Target, a cupin type-2 domain-containing protein from a Candidatus Bathyarchaeota archaeon: METCKIVSYLGIEAERLGRPGCQGAKARRLISEEDGSKNFHARIIEILPSGMIPPHKHDHEHCAFILEGKCIIVCGGKEKTAETGSVVFIPSDVIHSWHNKTNKVTVFFLVDVFPSLS

Starting design, a 68-residue minibinder: SAFLRRRLARLRARAAALDRIQDRFEAAYRSGAISYPEFDRLSRRVYDRYLEPTYRRRRIVRRLLAAQ

A model of the two together, with the target as the first chain:
Amino acid sequence: METCKIVSYLGIEAERLGRPGCQGAKARRLISEEDGSKNFHARIIEILPSGMIPPHKHDHEHCAFILEGKCIIVCGGKEKTAETGSVVFIPSDVIHSWHNKTNKVTVFFLVDVFPSLS
Amino acid sequence: SAFLRRRLARLRARAAALDRIQDRFEAAYRSGAISYPEFDRLSRRVYDRYLEPTYRRRRIVRRLLAAQ
Repeated sequence: METCKIVSYLGIEAERLGRPGCQGAKARRLISEEDGSKNFHARIIEILPSGMIPPHKHDHEHCAFILEGKCIIVCGGKEKTAETGSVVFIPSDVIHSWHNKTNKVTVFFLVDVFPSLS
Repeated sequence: SAFLRRRLARLRARAAALDRIQDRFEAAYRSGAISYPEFDRLSRRVYDRYLEPTYRRRRIVRRLLAAQ
């Protein structure tokens, strides 16, 4: 427990996602193993109007909170619009995608929760 | 250190230029000028060879400056 990290996310530069097919999507890497986190990563995701993160799955879970705008989320074959203030849980190994079909930016806080000892 | 600040500025400029290249690939795909496989190949190559390493170096230099 060497140092707590207390910073404004606005000071953390955004990076394009490396996932193939992403359009208008960037992330700010808030908390990662570089900070000493062992069990999760945290990011801010921004999706521009008409942007998207295409269908994918992985062995970690997501917990997300919509900070700004709306996001259409496809998860396990079900589609729902998540408005500002929505909480989103995506189980491990479930196919999901994120779509901004509005004319405003979508911003959400996203936690990647890793399986134990994986 | 003045050296690290100059290096960070150069990495930021390079990342911005590479981001603009990716923006052009996306626009070309949206307009129909290139197919999805062409878009995928071009954007992956630029990301893997140039953009991701530039992002990584920028994060390292920023961390070094914050440790002063």

The site is mostly one target loop, E13 to G24, with K26, R29 and E34 nearby. The loop begins with charged E13, E15 and R16, then runs through a stretch rich in glycine around P20. Two binder helices lie against it. Helix 1 offers the acids D19, D23 and E26 to target R16, while helix 2 follows the loop with tyrosines and arginines.

All structures and changes in binding described here are computed, not measured. Each mutant is made from the best design so far, and its edits carry forward only if it outperforms that design.

## Mutant 1: L51Q

L51Q underperforms the starting design in silico by a wide margin. The helix 2 leucine rests against target R16, and with glutamine the binder cannot be placed reliably. A compact nonpolar side chain may matter here, for either the interface or the binder's fold.

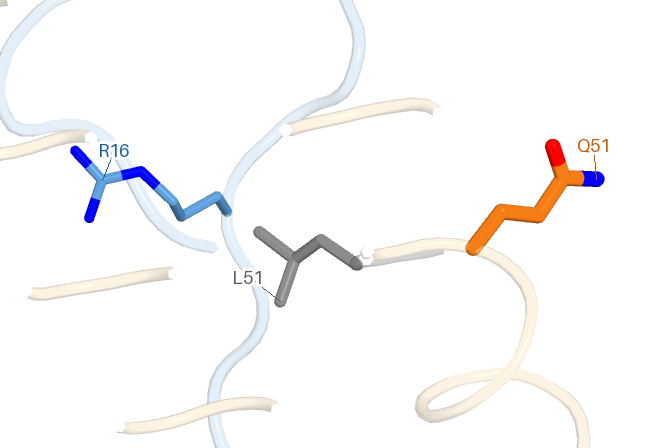
L51Q overlaid on the earlier pose, with the old side chain gray, the new one orange and target R16 blue. In every panel, a dashed line is a polar contact in that particular model; the text goes by what most predictions agree on, which may be fewer bonds.

## Mutant 2: E26L

With E26L, the binder heavily underperforms in silico. The helix 1 glutamate forms a salt bridge with target R16, lies against Q23 and hydrogen-bonds to the G24 backbone. Leucine can make neither polar interaction, which probably explains why no convincing complex emerges.

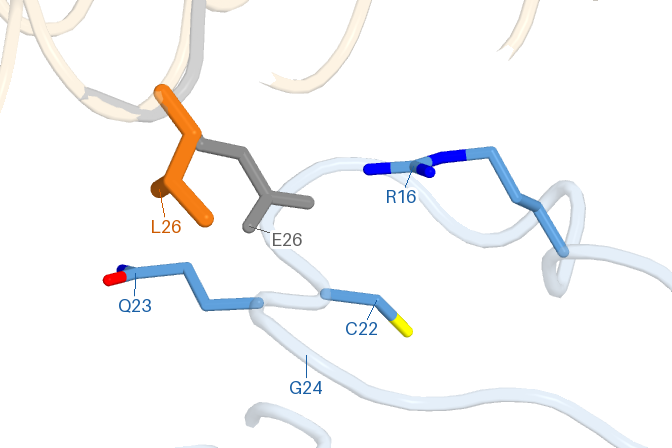
E26L overlaid on the earlier pose, near target R16, Q23 and G24.

## Mutant 3: R58Y

R58Y also underperforms badly in silico. From helix 2, the arginine pairs with target E13 and hydrogen-bonds to the A14 backbone. The mutant's placement is uncertain, plausibly because tyrosine lacks the charge and flexible reach to serve both partners.

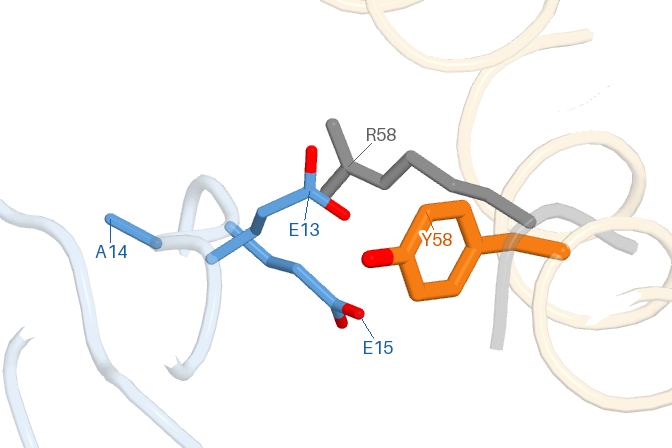
R58Y overlaid on the earlier pose, beside target E13, A14 and E15.

## Mutant 4: D19F/Y47W/R58E

In silico, D19F/Y47W/R58E greatly underperforms the start, with no dependable pose. It removes the D19 salt bridge to target R16, enlarges the helix 2 ring lying on target L17 and G18, and puts an acid where R58 faces target E13. Either charge change could be costly, but their effects cannot be separated.

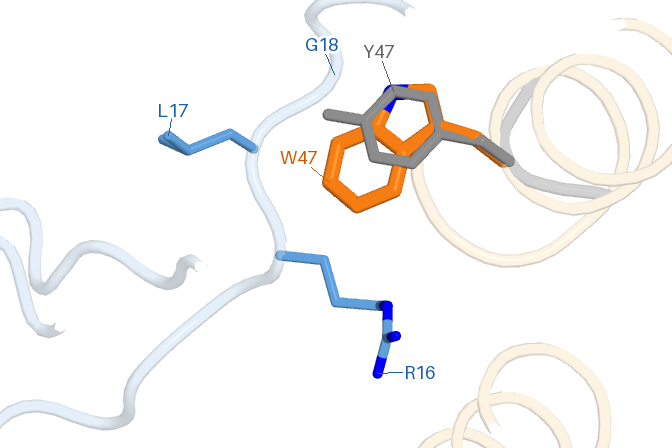
Y47W overlaid on the earlier pose, with target R16, L17 and G18.

## Mutant 5: R12Q/Y55K/R59K

R12Q/Y55K/R59K underperforms severely in silico. In the start, binder R12 and R59 form salt bridges with target E13 and E15 respectively, while Y55 covers target E15 and R16 and hydrogen-bonds to the R16 backbone. The mutant finds no settled position. Lysine preserves the charge at 59, so the lost ring or the neutralized position 12 seems the likelier cause.

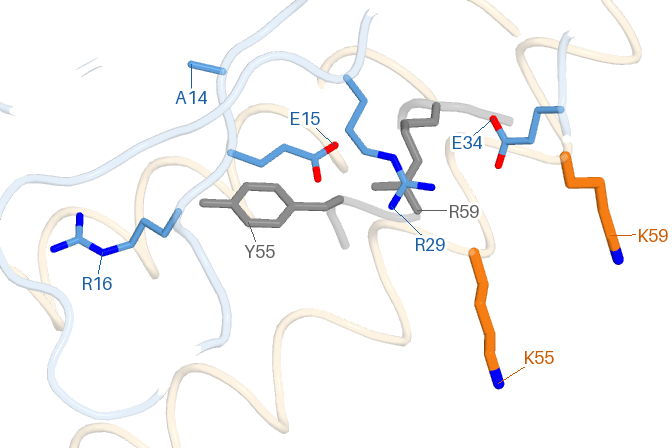
Y55K/R59K overlaid on the earlier pose, near target E15, R16 and R29.

## Mutant 6: R12Y/L51F/R63F

R12Y/L51F/R63F underperforms in silico, though less steeply than the preceding mutants. Aromatic rings replace side chains that contact target E13, R16 and the E34 backbone, respectively. Losing the arginines' polar interactions may hurt, but the modelled complex is too uncertain to show what the rings do instead.

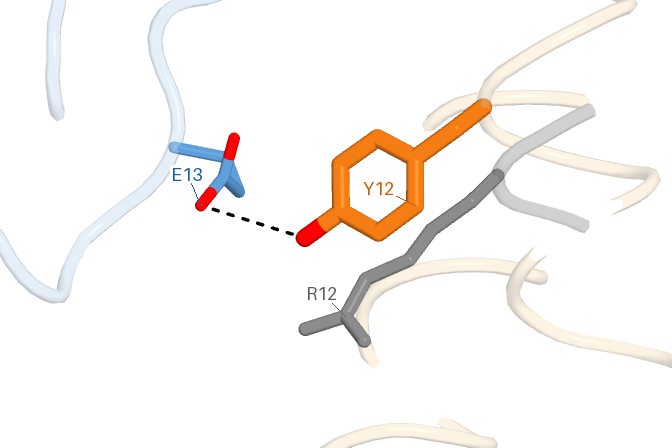
R12Y beside target E13.

## Mutant 7: Y29H/Y47H

The pair Y29H/Y47H strongly underperforms in silico. Binder Y29, on helix 1, only grazes target Q23, whereas Y47 lies across target L17 and G18. Smaller, more polar histidines may cover the loop poorly, though there is no trustworthy pose to check.

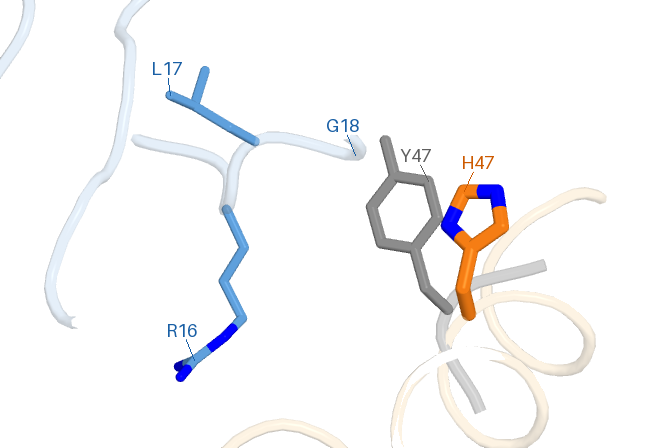
Y47H overlaid on the earlier pose, with target R16, L17 and G18.

## Mutant 8: Y47L/R62T

Y47L/R62T outperforms the start in silico and becomes the best design so far. Leucine 47 leans on target R16 instead of L17 and G18, while binder L51 loses its R16 contact. Position 62 on helix 2 stays peripheral, brushing target E13 before and after, and binder E52 comes near the like-charged target E15. These contacts do not readily explain the gain, and neither edit can be credited alone.

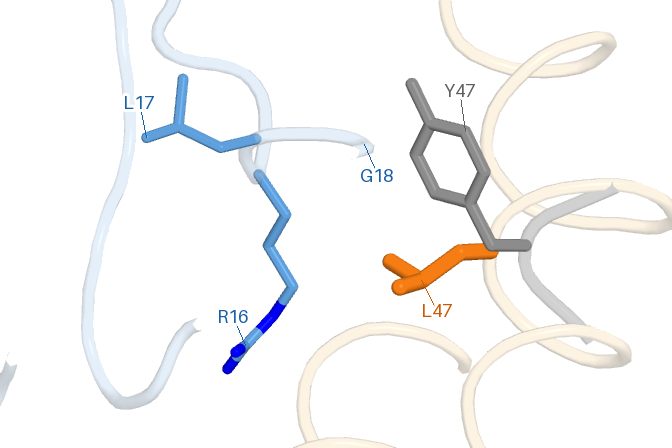
Y47L with target R16, L17 and G18.

## Mutant 9: R30F/Y55T/R58W

Against this new best, R30F/Y55T/R58W underperforms sharply in silico. Binder R30 hardly reaches the target, but Y55 and R58 both hydrogen-bond to the loop's backbone. Threonine is probably too short to stand in for tyrosine, and tryptophan cannot form the salt bridge to target E13. No reliable binding mode remains.

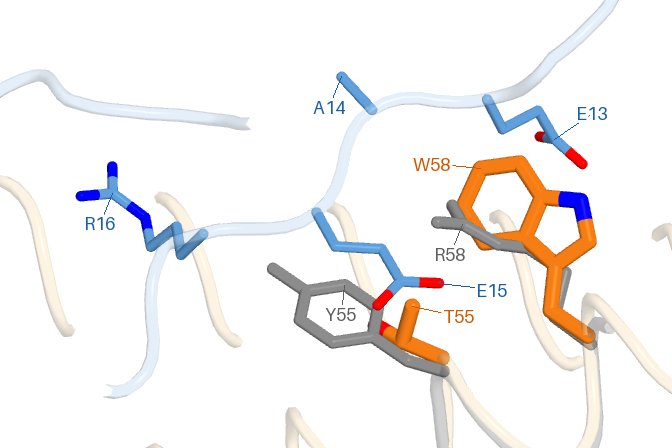
Y55T/R58W overlaid on the earlier pose, along target E13 to R16.

## Mutant 10: L47N/Y50F/R58I

L47N/Y50F/R58I underperforms by a large margin in silico, and its placement is unresolved. Binder Y50 has no consistent target contact, so suspicion falls on the other edits: asparagine makes a nonpolar contact with target R16 polar, and isoleucine removes a charge facing target E13.

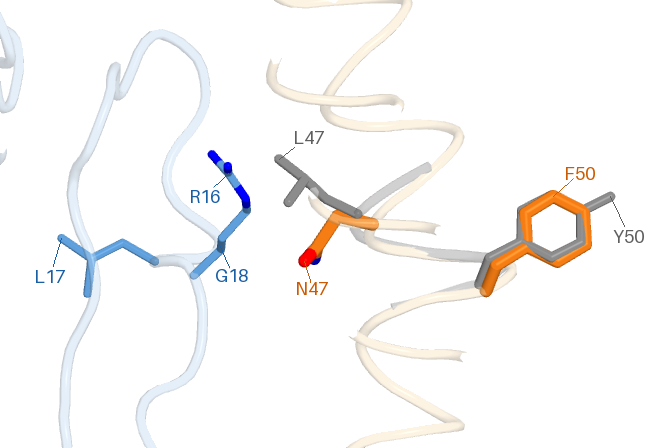
L47N/Y50F overlaid on the earlier pose, near target R16, L17 and G18.

## Mutant 11: E26H/T62R

In silico, E26H/T62R far underperforms the best design so far and yields no credible pose. T62R merely restores the starting residue at the rim. The likelier problem is histidine 26, which cannot supply the negative charge that glutamate offers target R16.

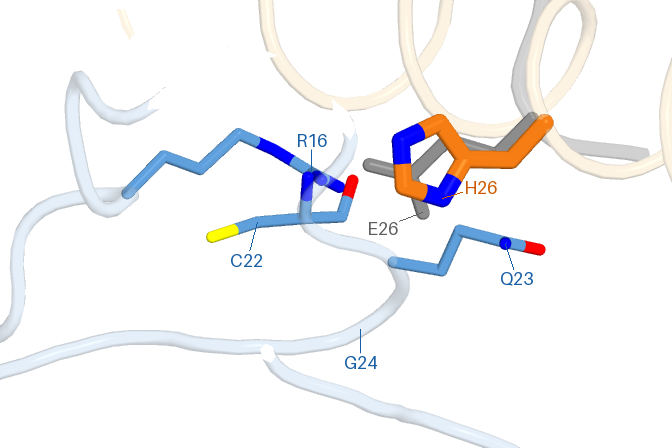
E26H overlaid on the earlier pose, near target R16, Q23 and G24.

## Mutant 12: F39Y/R59Q/R63K

F39Y/R59Q/R63K, all on helix 2, underperforms heavily in silico. Y39 settles against target G21, and K63 keeps the salt bridge to target E34 that R63 makes in the best design so far. Q59 trades the salt bridge to target E15 for a hydrogen bond to E34. Binder R56 takes over E15 but sits near the positive target R29. The trade at 59 may be a poor one, although it is not tested alone.

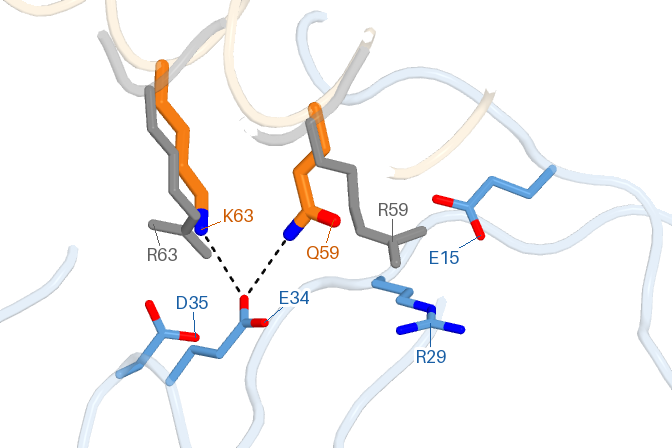
R59Q/R63K with target E15, R29, E34 and D35.

## Mutant 13: E26S/R44K

E26S/R44K underperforms in silico. Serine loses the bonds to target R16 and G24 and only skims Q23, while lysine on helix 2 fails to keep the arginine's contact with target P20. Binder L47 shifts to target G18 and L51 returns to target R16, apparently without making up the loss.

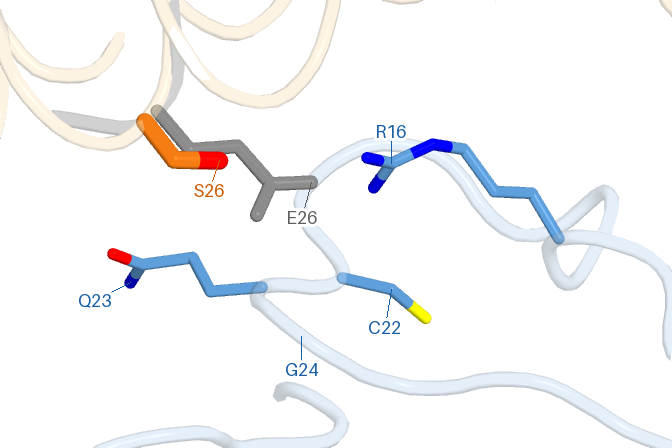
E26S with target R16, Q23 and G24.

## Mutant 14: E26R/F39M/L47V

With E26R/F39M/L47V, the design underperforms drastically in silico and has no well-defined pose. Methionine replaces a ring lightly touching target G21 and C22, and valine shortens the side chain against target R16. The charge reversal at 26 looks most damaging, since it should repel that same arginine.

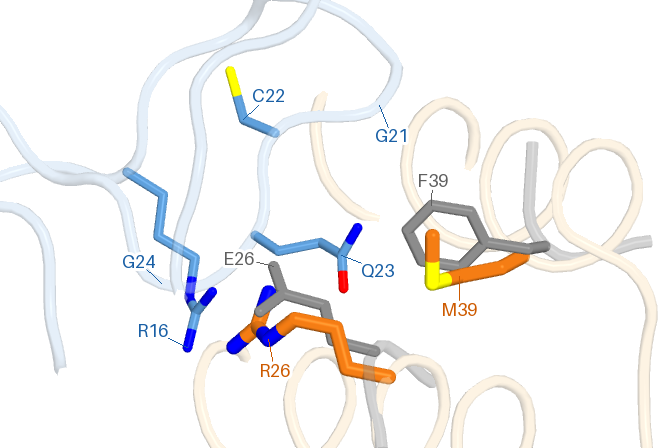
E26R/F39M overlaid on the earlier pose, with target R16 and G21 to G24.

## Mutant 15: D40I

D40I outperforms the best design so far in silico and joins Y47L/R62T. The helix 2 aspartate scarcely meets target P20, whereas isoleucine sits against it, and a hydrocarbon probably suits the proline ring better than a carboxylate does. Binder F39 also gains contact with target Q23, while R44 leaves target P20 and L47 leaves target R16.

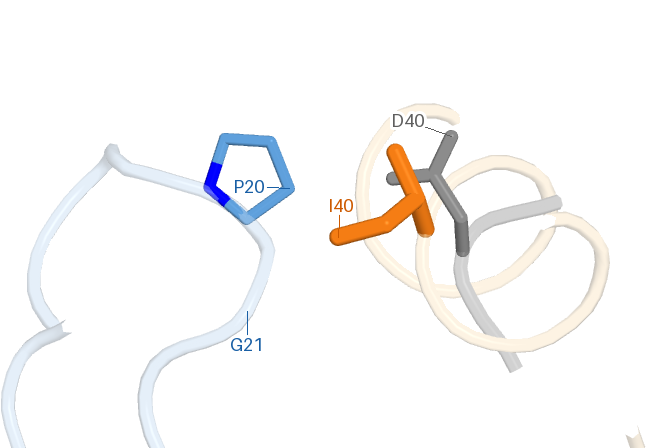
D40I beside target P20 and G21.

## Mutant 16: R12Q/D19Y/Y29R

R12Q/D19Y/Y29R, all on helix 1, greatly underperforms in silico. It removes the charges that link R12 to target E13 and D19 to target R16 and K26, along with the ring now resting on target Q23. The lost salt bridges could well explain why the binder is no longer placed with confidence.

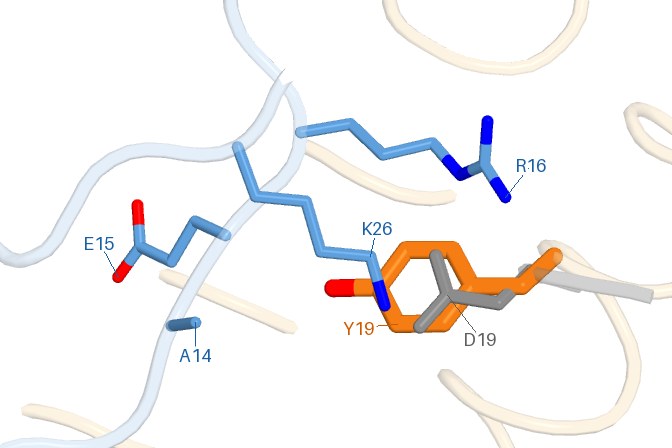
D19Y overlaid on the earlier pose, near target R16 and K26.

## Mutant 17: S43Q/L47Y/R63K

In silico, S43Q/L47Y/R63K outperforms the best design so far, and all three helix 2 edits are kept. Before the edits, binder S43 and L47 both touch target P20. The longer Q43 hydrogen-bonds to the backbone of target G21 and C22, and the restored Y47 again covers target L17 and G18. Binder D19 and L51 close against target R16, and E52 no longer crowds target E15.

K63 gives up salt bridges to target E34 and D35 but escapes the like charge of target K5. The new backbone bonds are an attractive explanation for the gain, though no mutant isolates them.

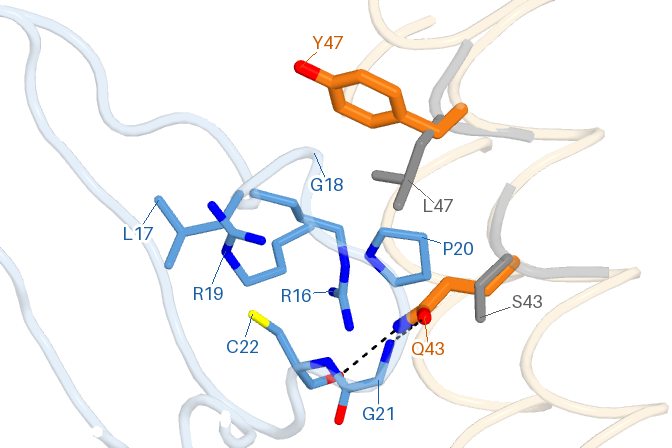
S43Q/L47Y along target R16 to C22.

## What this target wants

The best design overall is mutant 17, which differs from the start by D40I/S43Q/R62T/R63K. It far outperforms the start in silico, with a confidently predicted interface.

Final sequence: SAFLRRRLARLRARAAALDRIQDRFEAAYRSGAISYPEFIRLQRRVYDRYLEPTYRRRRIVTKLLAAQ

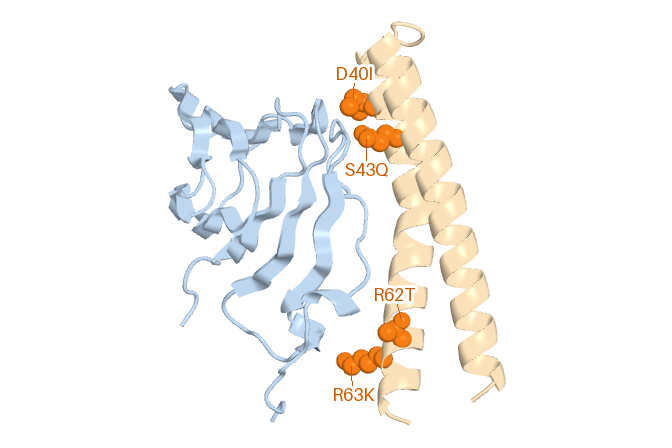
The final complex, with the target pale blue, the binder pale orange and side chains that differ from the start as orange spheres.

The predictions favor matching the loop's charges: acids at binder positions 19, 23 and 26 around target R16, arginines at 12 and 58 for target E13, and another at 59 for target E15. The evidence is firmest for binder E26 and R58, each tested alone and each also bonded to the target backbone. Binder Y55 combines a backbone bond with aromatic cover, and leucine is preferred to glutamine at 51.

Around target P20, the predictions favor a nonpolar side chain at binder position 40 and, less certainly, a glutamine at 43 that reaches the backbone. Tyrosine and leucine at 47 both appear in improved designs, while 62 and 63 end up at the margin. The changes to avoid are neutralizing or reversing the charges that face target E13, E15 and R16, exchanging them for aromatic rings, and putting small polar or charged side chains at binder positions 47, 51 and 55.